Student: The target is the Fido domain of the probable protein adenylyltransferase aq_aa38 from Aquifex aeolicus: VSEALILWIYENLWKGFNVPKGYRKSDMVIFGAKFSPPPPYVVPNLIRTIVNWLRNEKTIDVVKKSIIFHTLFEVIHPFPDGNGRVGRILLNAILVENGLLNVAFRNREKYISALREAEEGAIVVVEKLSR

The starting design is an 80-residue minibinder: MAEWPLEFIEELIKIYRELGDKNPDEISRESTEAYRRIAKKYGVDVRVIPGTLAELLLKVARDPNYKKELKRLFGVPDDQ

Modelled complex:
Amino acid sequence: VSEALILWIYENLWKGFNVPKGYRKSDMVIFGAKFSPPPPYVVPNLIRTIVNWLRNEKTIDVVKKSIIFHTLFEVIHPFPDGNGRVGRILLNAILVENGLLNVAFRNREKYISALREAEEGAIVVVEKLSR
Amino acid sequence: MAEWPLEFIEELIKIYRELGDKNPDEISRESTEAYRRIAKKYGVDVRVIPGTLAELLLKVARDPNYKKELKRLFGVPDDQ
Repeated sequence: VSEALILWIYENLWKGFNVPKGYRKSDMVIFGAKFSPPPPYVVPNLIRTIVNWLRNEKTIDVVKKSIIFHTLFEVIHPFPDGNGRVGRILLNAILVENGLLNVAFRNREKYISALREAEEGAIVVVEKLSR
Repeated sequence: MAEWPLEFIEELIKIYRELGDKNPDEISRESTEAYRRIAKKYGVDVRVIPGTLAELLLKVARDPNYKKELKRLFGVPDDQ
């Protein structure tokens, strides 16, 4: 997984649609979240930071690592639209690179609720990485 | 990136483009089928992760050490 791959997934998810390329340039609101995503000017550095962490982190279980990455990615909320889909594709890419079968995305409401719990625990880290 | 994970990512993109975000059971079924087919094509043994994405998220989020461990992993000092 690389920054280039993340951008490529976003671009190909939206291929043929009139959507901005690259990371968002506006502030975002995530429905149902008790936090605001970071301002757009820090997004590229935050994504680079978590990708570098993903590549170098070797002390924790890979499933746990991929869930933490997914959570941080969704807190950062780097694109104007499709962050959930891009984030889930990336999660499966991390798992597949490690010889694991993908994780079932079944009940959307349960997934959103669970993600909000994980994100609330991760906000402080994203805020500190934002400076 | 190795060739076979990229092929799987391309299949996932197609699935999400076709089904959108509103058919999670069908997305899960088609994703699993694509993964098994591509893994077999490349002779890759697979290990199944039990449970759903929601269940894995909650297991991580509800670990009492979750916030402390996140701070350690990213070099963020604990509050004194």

Where do they meet?

Tutor: Binder helix 1 lies against the target helices bearing W8 and I89. Helix 2 and the following loop track the target loop from G99 to R106, helix 3 covers target I67 and Y111, and helix 4 reaches target W53 and V125. All structures and binding effects here are computed, not measured in a laboratory.

Student: With the start as our working design, is binding predicted to be better with P5->L, I27->M and L56->Y?

Tutor: No, about the same. In helix 3, tyrosine 56 meets target V63, I67 and V103, just as leucine does. Leucine 5 in helix 1 adds target A93, while methionine 27 in helix 2 loses target F105.

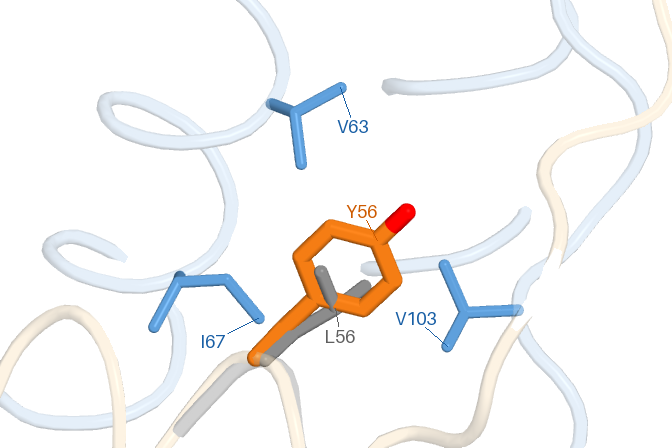
L56->Y beside target V63, I67 and V103, with the old side chain gray, the new one orange and target residues blue. Here and below, any dashes link polar atoms that lie close in one sampled model; the discussion ignores those that don't recur across predictions.

Student: If L6->Y, I9->Y and L58->K were the only differences, would predicted binding remain the same?

Tutor: Yes, roughly. In helix 1, tyrosine 6 adds target L5, and tyrosine 9 trades contact with target I9 for a hydrogen bond to E97. Lysine 58 in helix 3 loses target E117. These gains and losses may cancel.

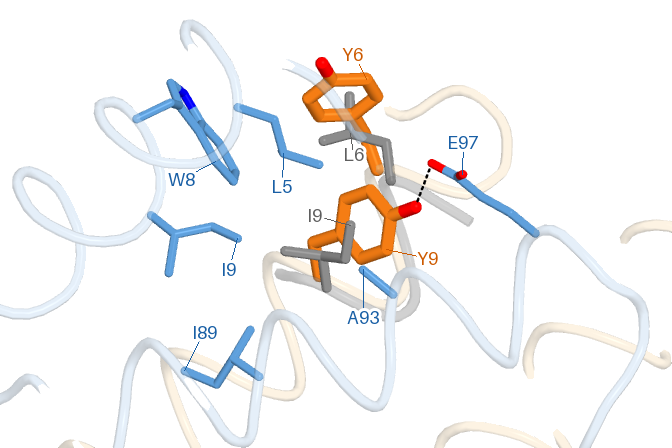
I9->Y and L6->Y near target L5, W8, A93 and E97.

Student: Is D25->E a predicted upgrade over the working design?

Tutor: No, it's a sideways move. The longer acid in helix 2 loses the salt bridge to target R106 and only grazes it. Binder D21 gains a bridge to target R85, which may compensate.

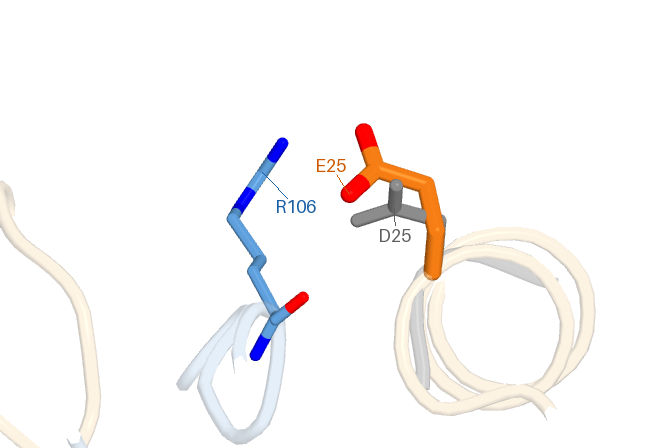
D25->E beside target R106.

Student: Is the variant with Y35->F, V60->I and L73->E expected to bind worse?

Tutor: No, they're comparable. Without its hydroxyl, residue 35 in helix 2 loses a hydrogen bond to the target L100 backbone but keeps its nonpolar contacts. Isoleucine 60 in helix 3 adds target I68 and A118. Glutamate 73 in helix 4 hydrogen-bonds to target W53 but sits near the like-charged E57.

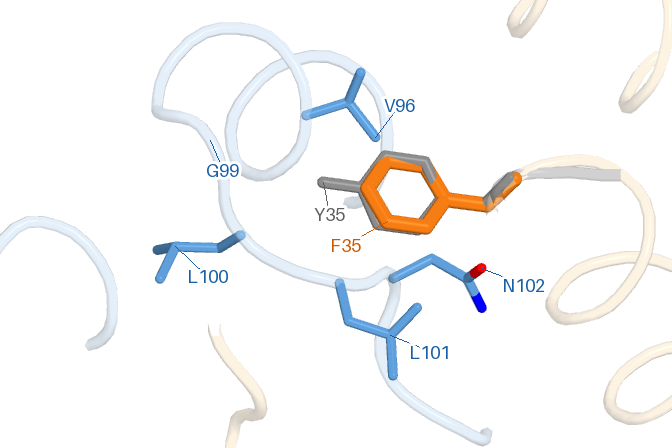
Y35->F among target V96, L100 and L101.

Student: Would P24->I be expected to raise or lower binding?

Tutor: Lower it, most likely. Proline 24, early in helix 2, rests against target F105 and R106. Isoleucine also reaches N107 and R108, but binder I27 and S28 lose their packing against target F105 and A104. The branched side chain may unsettle its neighbours.

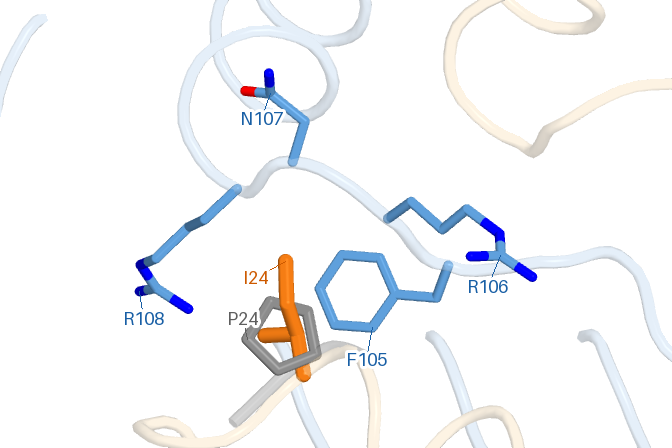
P24->I beside target F105, R106, N107 and R108.

Student: Does the modelled binder bind better with I49->M?

Tutor: Yes, slightly, and this becomes the working design. From the loop before helix 3, methionine keeps isoleucine's contacts with target V63, L95 and L100 and adds L101 and V103. A longer, flexible chain plausibly covers more of this hydrophobic patch.

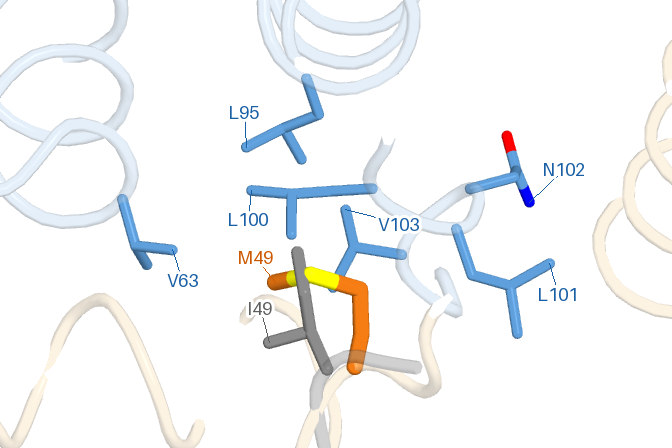
I49->M among target V63, L95, L100, L101 and V103.

Student: If W4->Y, Y35->M and M49->I were the only differences from that design, would computed binding remain the same?

Tutor: Yes, about the same, so M49 stays. Tyrosine 4 in helix 1 gains a hydrogen bond to the target V96 backbone. Methionine 35 preserves tyrosine's packing without its hydrogen bond, and isoleucine 49 gives up target L101.

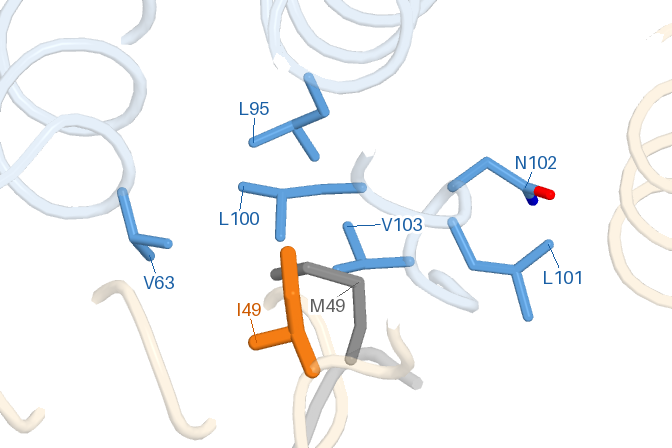
M49->I near target V63, L95, L100 and V103.

Student: Is R17->D an upgrade in predicted binding?

Tutor: No, it's a downgrade. From helix 1, arginine hydrogen-bonds to the backbone of target N12, L13 and K15, whereas aspartate makes no lasting contact. It is shorter and cannot donate hydrogen bonds to backbone carbonyls, which probably explains the loss.

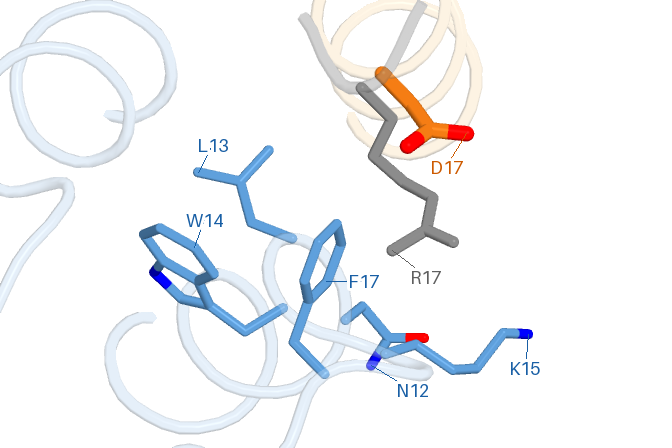
R17->D beside target N12, L13 and K15.

Student: Is the variant with L12->Q, R17->K and D21->Y predicted to bind worse?

Tutor: Yes, worse. In the loop after helix 1, D21 forms salt bridges with target R88 and R108; tyrosine loses both and only brushes R85. Lysine 17 loses the bond to the target L13 backbone, while glutamine 12 gains one to target N92. The lost bridges are a plausible cause, but no edit is isolated.

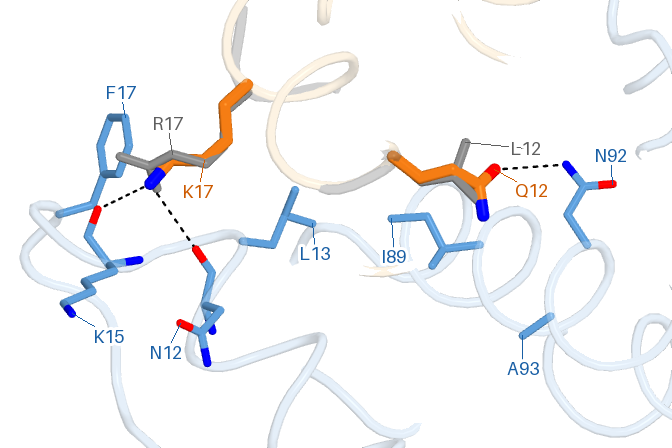
R17->K and L12->Q near target N12, L13, K15, I89 and N92.

Student: Would F8->Y, P24->D and M49->I be expected to raise or lower binding?

Tutor: Neither; it would likely be unchanged. Aspartate 24 leaves target R106 and gains a salt bridge and a backbone hydrogen bond with R108. Against that, tyrosine 8 in helix 1 loses target N92 and N102, and isoleucine 49 loses target V103, though its backbone bonds to L101.

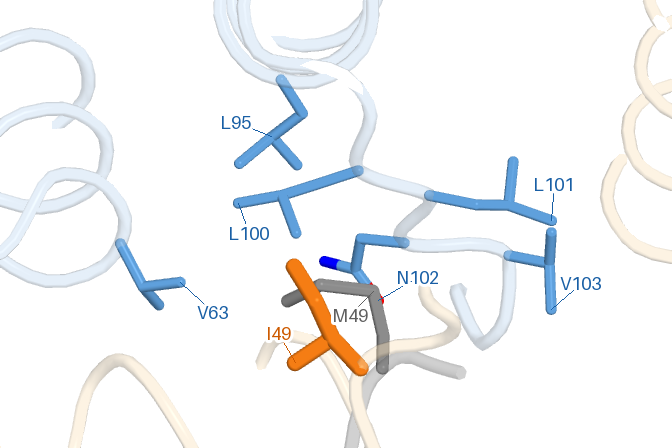
M49->I beside target V63, L95, L100 and L101.

Student: Is computed binding better with S28->I, A61->N and L73->H?

Tutor: No, worse. Isoleucine 28 in helix 2 cannot make serine's hydrogen bond to the target F105 backbone, and asparagine 61 in helix 3 loses target E117. Histidine 73 gains target W53 and a hydrogen bond to E57. Positions 28 and 61 may suit small residues, though neither is changed alone.

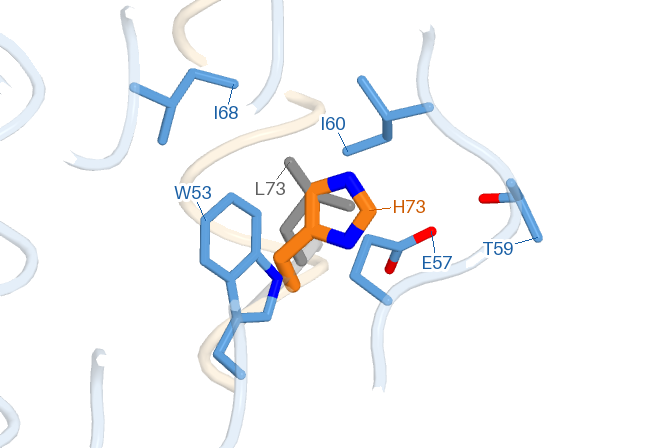
L73->H among target W53, E57 and I60.

Student: With only Y35->A, L57->I and L73->H changed, would predicted binding remain the same?

Tutor: No, it would decrease slightly. Alanine 35 keeps target L101 but loses V96, N102 and the bond to L100. Isoleucine 57 in helix 3 loses target L115, and histidine 73 makes the same gains as before. Lost bulk at 35 may be the cost.

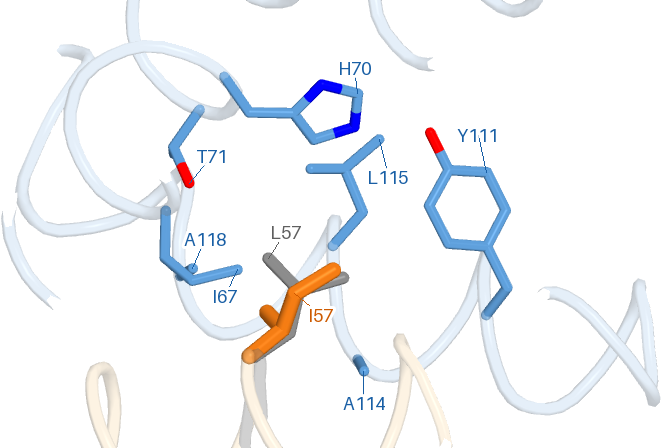
L57->I near target I67, Y111, A114 and L115.

Student: Are P5->T, M49->I and L57->I a predicted upgrade?

Tutor: Yes, an upgrade, and all three enter the working design. Threonine 5 lies against target A93, where proline meets E97. Isoleucines 49 and 57 both touch less of the target, though binder V46 and R47 gain contact with target G99. Replacing proline may help helix 1 settle, but the contacts don't clearly explain the gain.

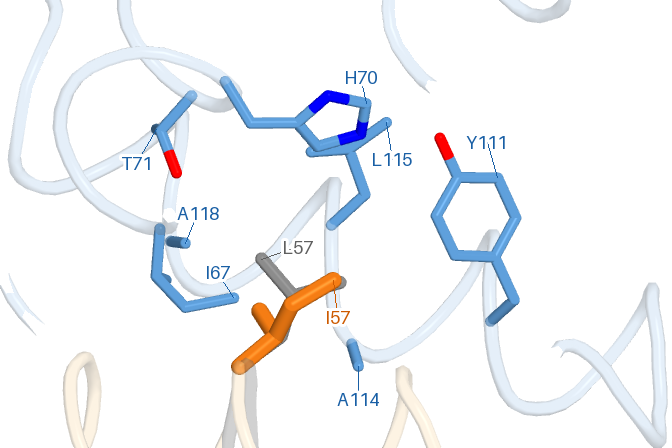
L57->I beside target I67, Y111, A114 and L115.

Student: Is the variant with L12->M, Y35->M and D45->K expected to bind worse than that design?

Tutor: No, it's better, and it becomes the working design. Methionine 12 in helix 1 keeps target I89 and loses N92, methionine 35 keeps target V96 and L101, and loop residue 45 only skims target G99 either way. Binder I9 and R17 add contacts with target I89 and K15, respectively. These small shifts leave the cause unclear.

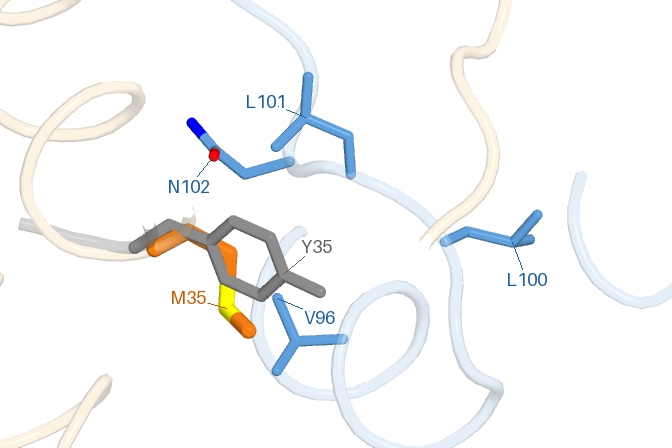
Y35->M among target V96, L100, L101 and N102.

Student: Would I57->M be expected to raise or lower binding?

Tutor: Neither, most likely. Methionine keeps target I67, Y111 and A114 and reaches L115, but other helix 3 residues lose packing against target V103 and E117. Isoleucine stays.

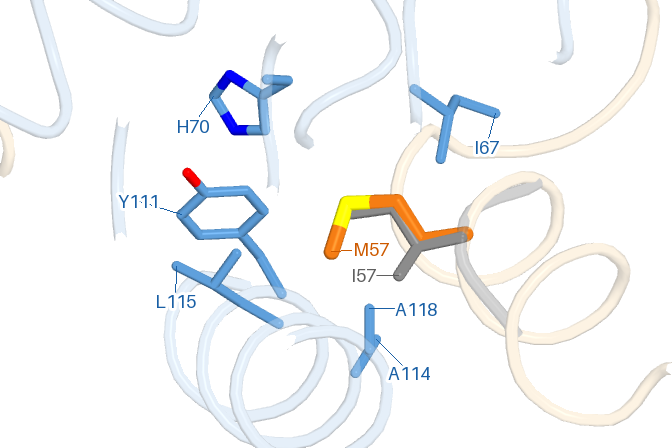
I57->M near target I67, Y111, A114 and L115.

Student: Does the modelled binder bind better with T5->V, M12->L and P24->D?

Tutor: No, worse. In the working design, threonine 5 touches target A93 and hydrogen-bonds to E97; valine, similar in shape but lacking the hydroxyl, does neither. Leucine 12 still meets target I89, and aspartate 24 again pairs with target R108. The hydroxyl may matter, but the other edits could share the blame.

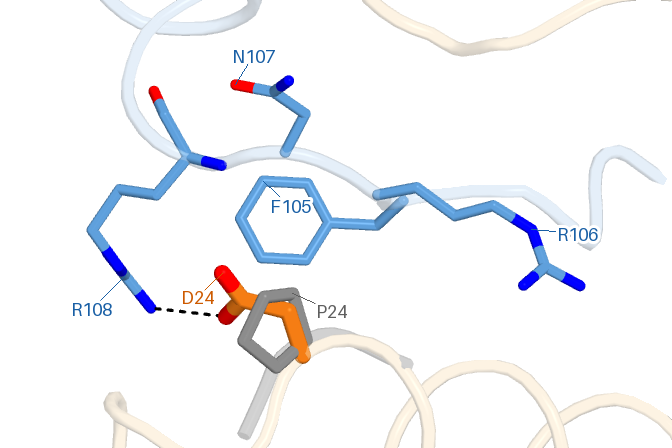
P24->D beside target F105, R106, N107 and R108.

Student: Which design comes out best overall?

Tutor: The one carrying P5->T, L12->M, Y35->M, D45->K and L57->I, with residue 49 back to isoleucine. It is predicted to bind far better than the start, with a confidently modelled interface. Its sequence is: MAEWTLEFIEEMIKIYRELGDKNPDEISRESTEAMRRIAKKYGVKVRVIPGTLAELILKVARDPNYKKELKRLFGVPDDQ

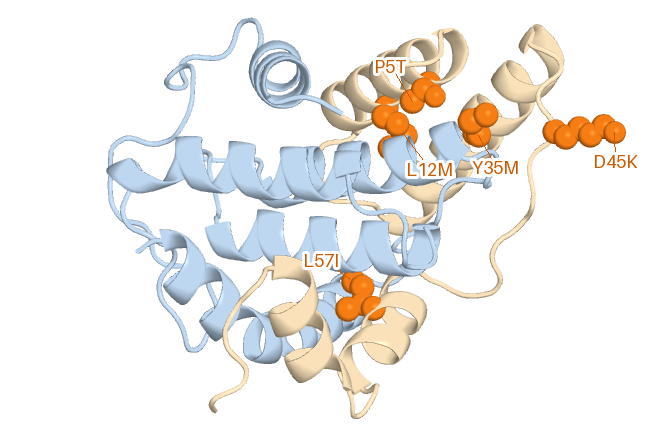
The final complex, with the target pale blue, the binder pale orange and side chains that differ from the start as orange spheres.

Student: So what does this target want from a binder?

Tutor: The predictions favor a broad hydrophobic face with well-placed polar anchors. The clearest anchor is binder R17, donating hydrogen bonds to the target backbone around N12 to K15. Grouped edits also suggest keeping an acid at 21 for target R88 and R108, threonine at 5 for target A93 and E97, and small residues at 28 and 61.

For the hydrophobic face, they favor methionine or isoleucine at 49 against target V63, L95 and L100, an aliphatic residue at 57 against target I67 and Y111, and a sizeable side chain at 35 over target V96 and L101. The best design also places M12 against target I89 and F74 against target W53 and V125, though their separate contributions are unknown.

The predictions argue against aspartate at 17 and isoleucine at 24 and, less directly, tyrosine at 21 and alanine at 35. They also favor judging a side chain together with its neighbours, since extra contacts at one position often come with losses nearby.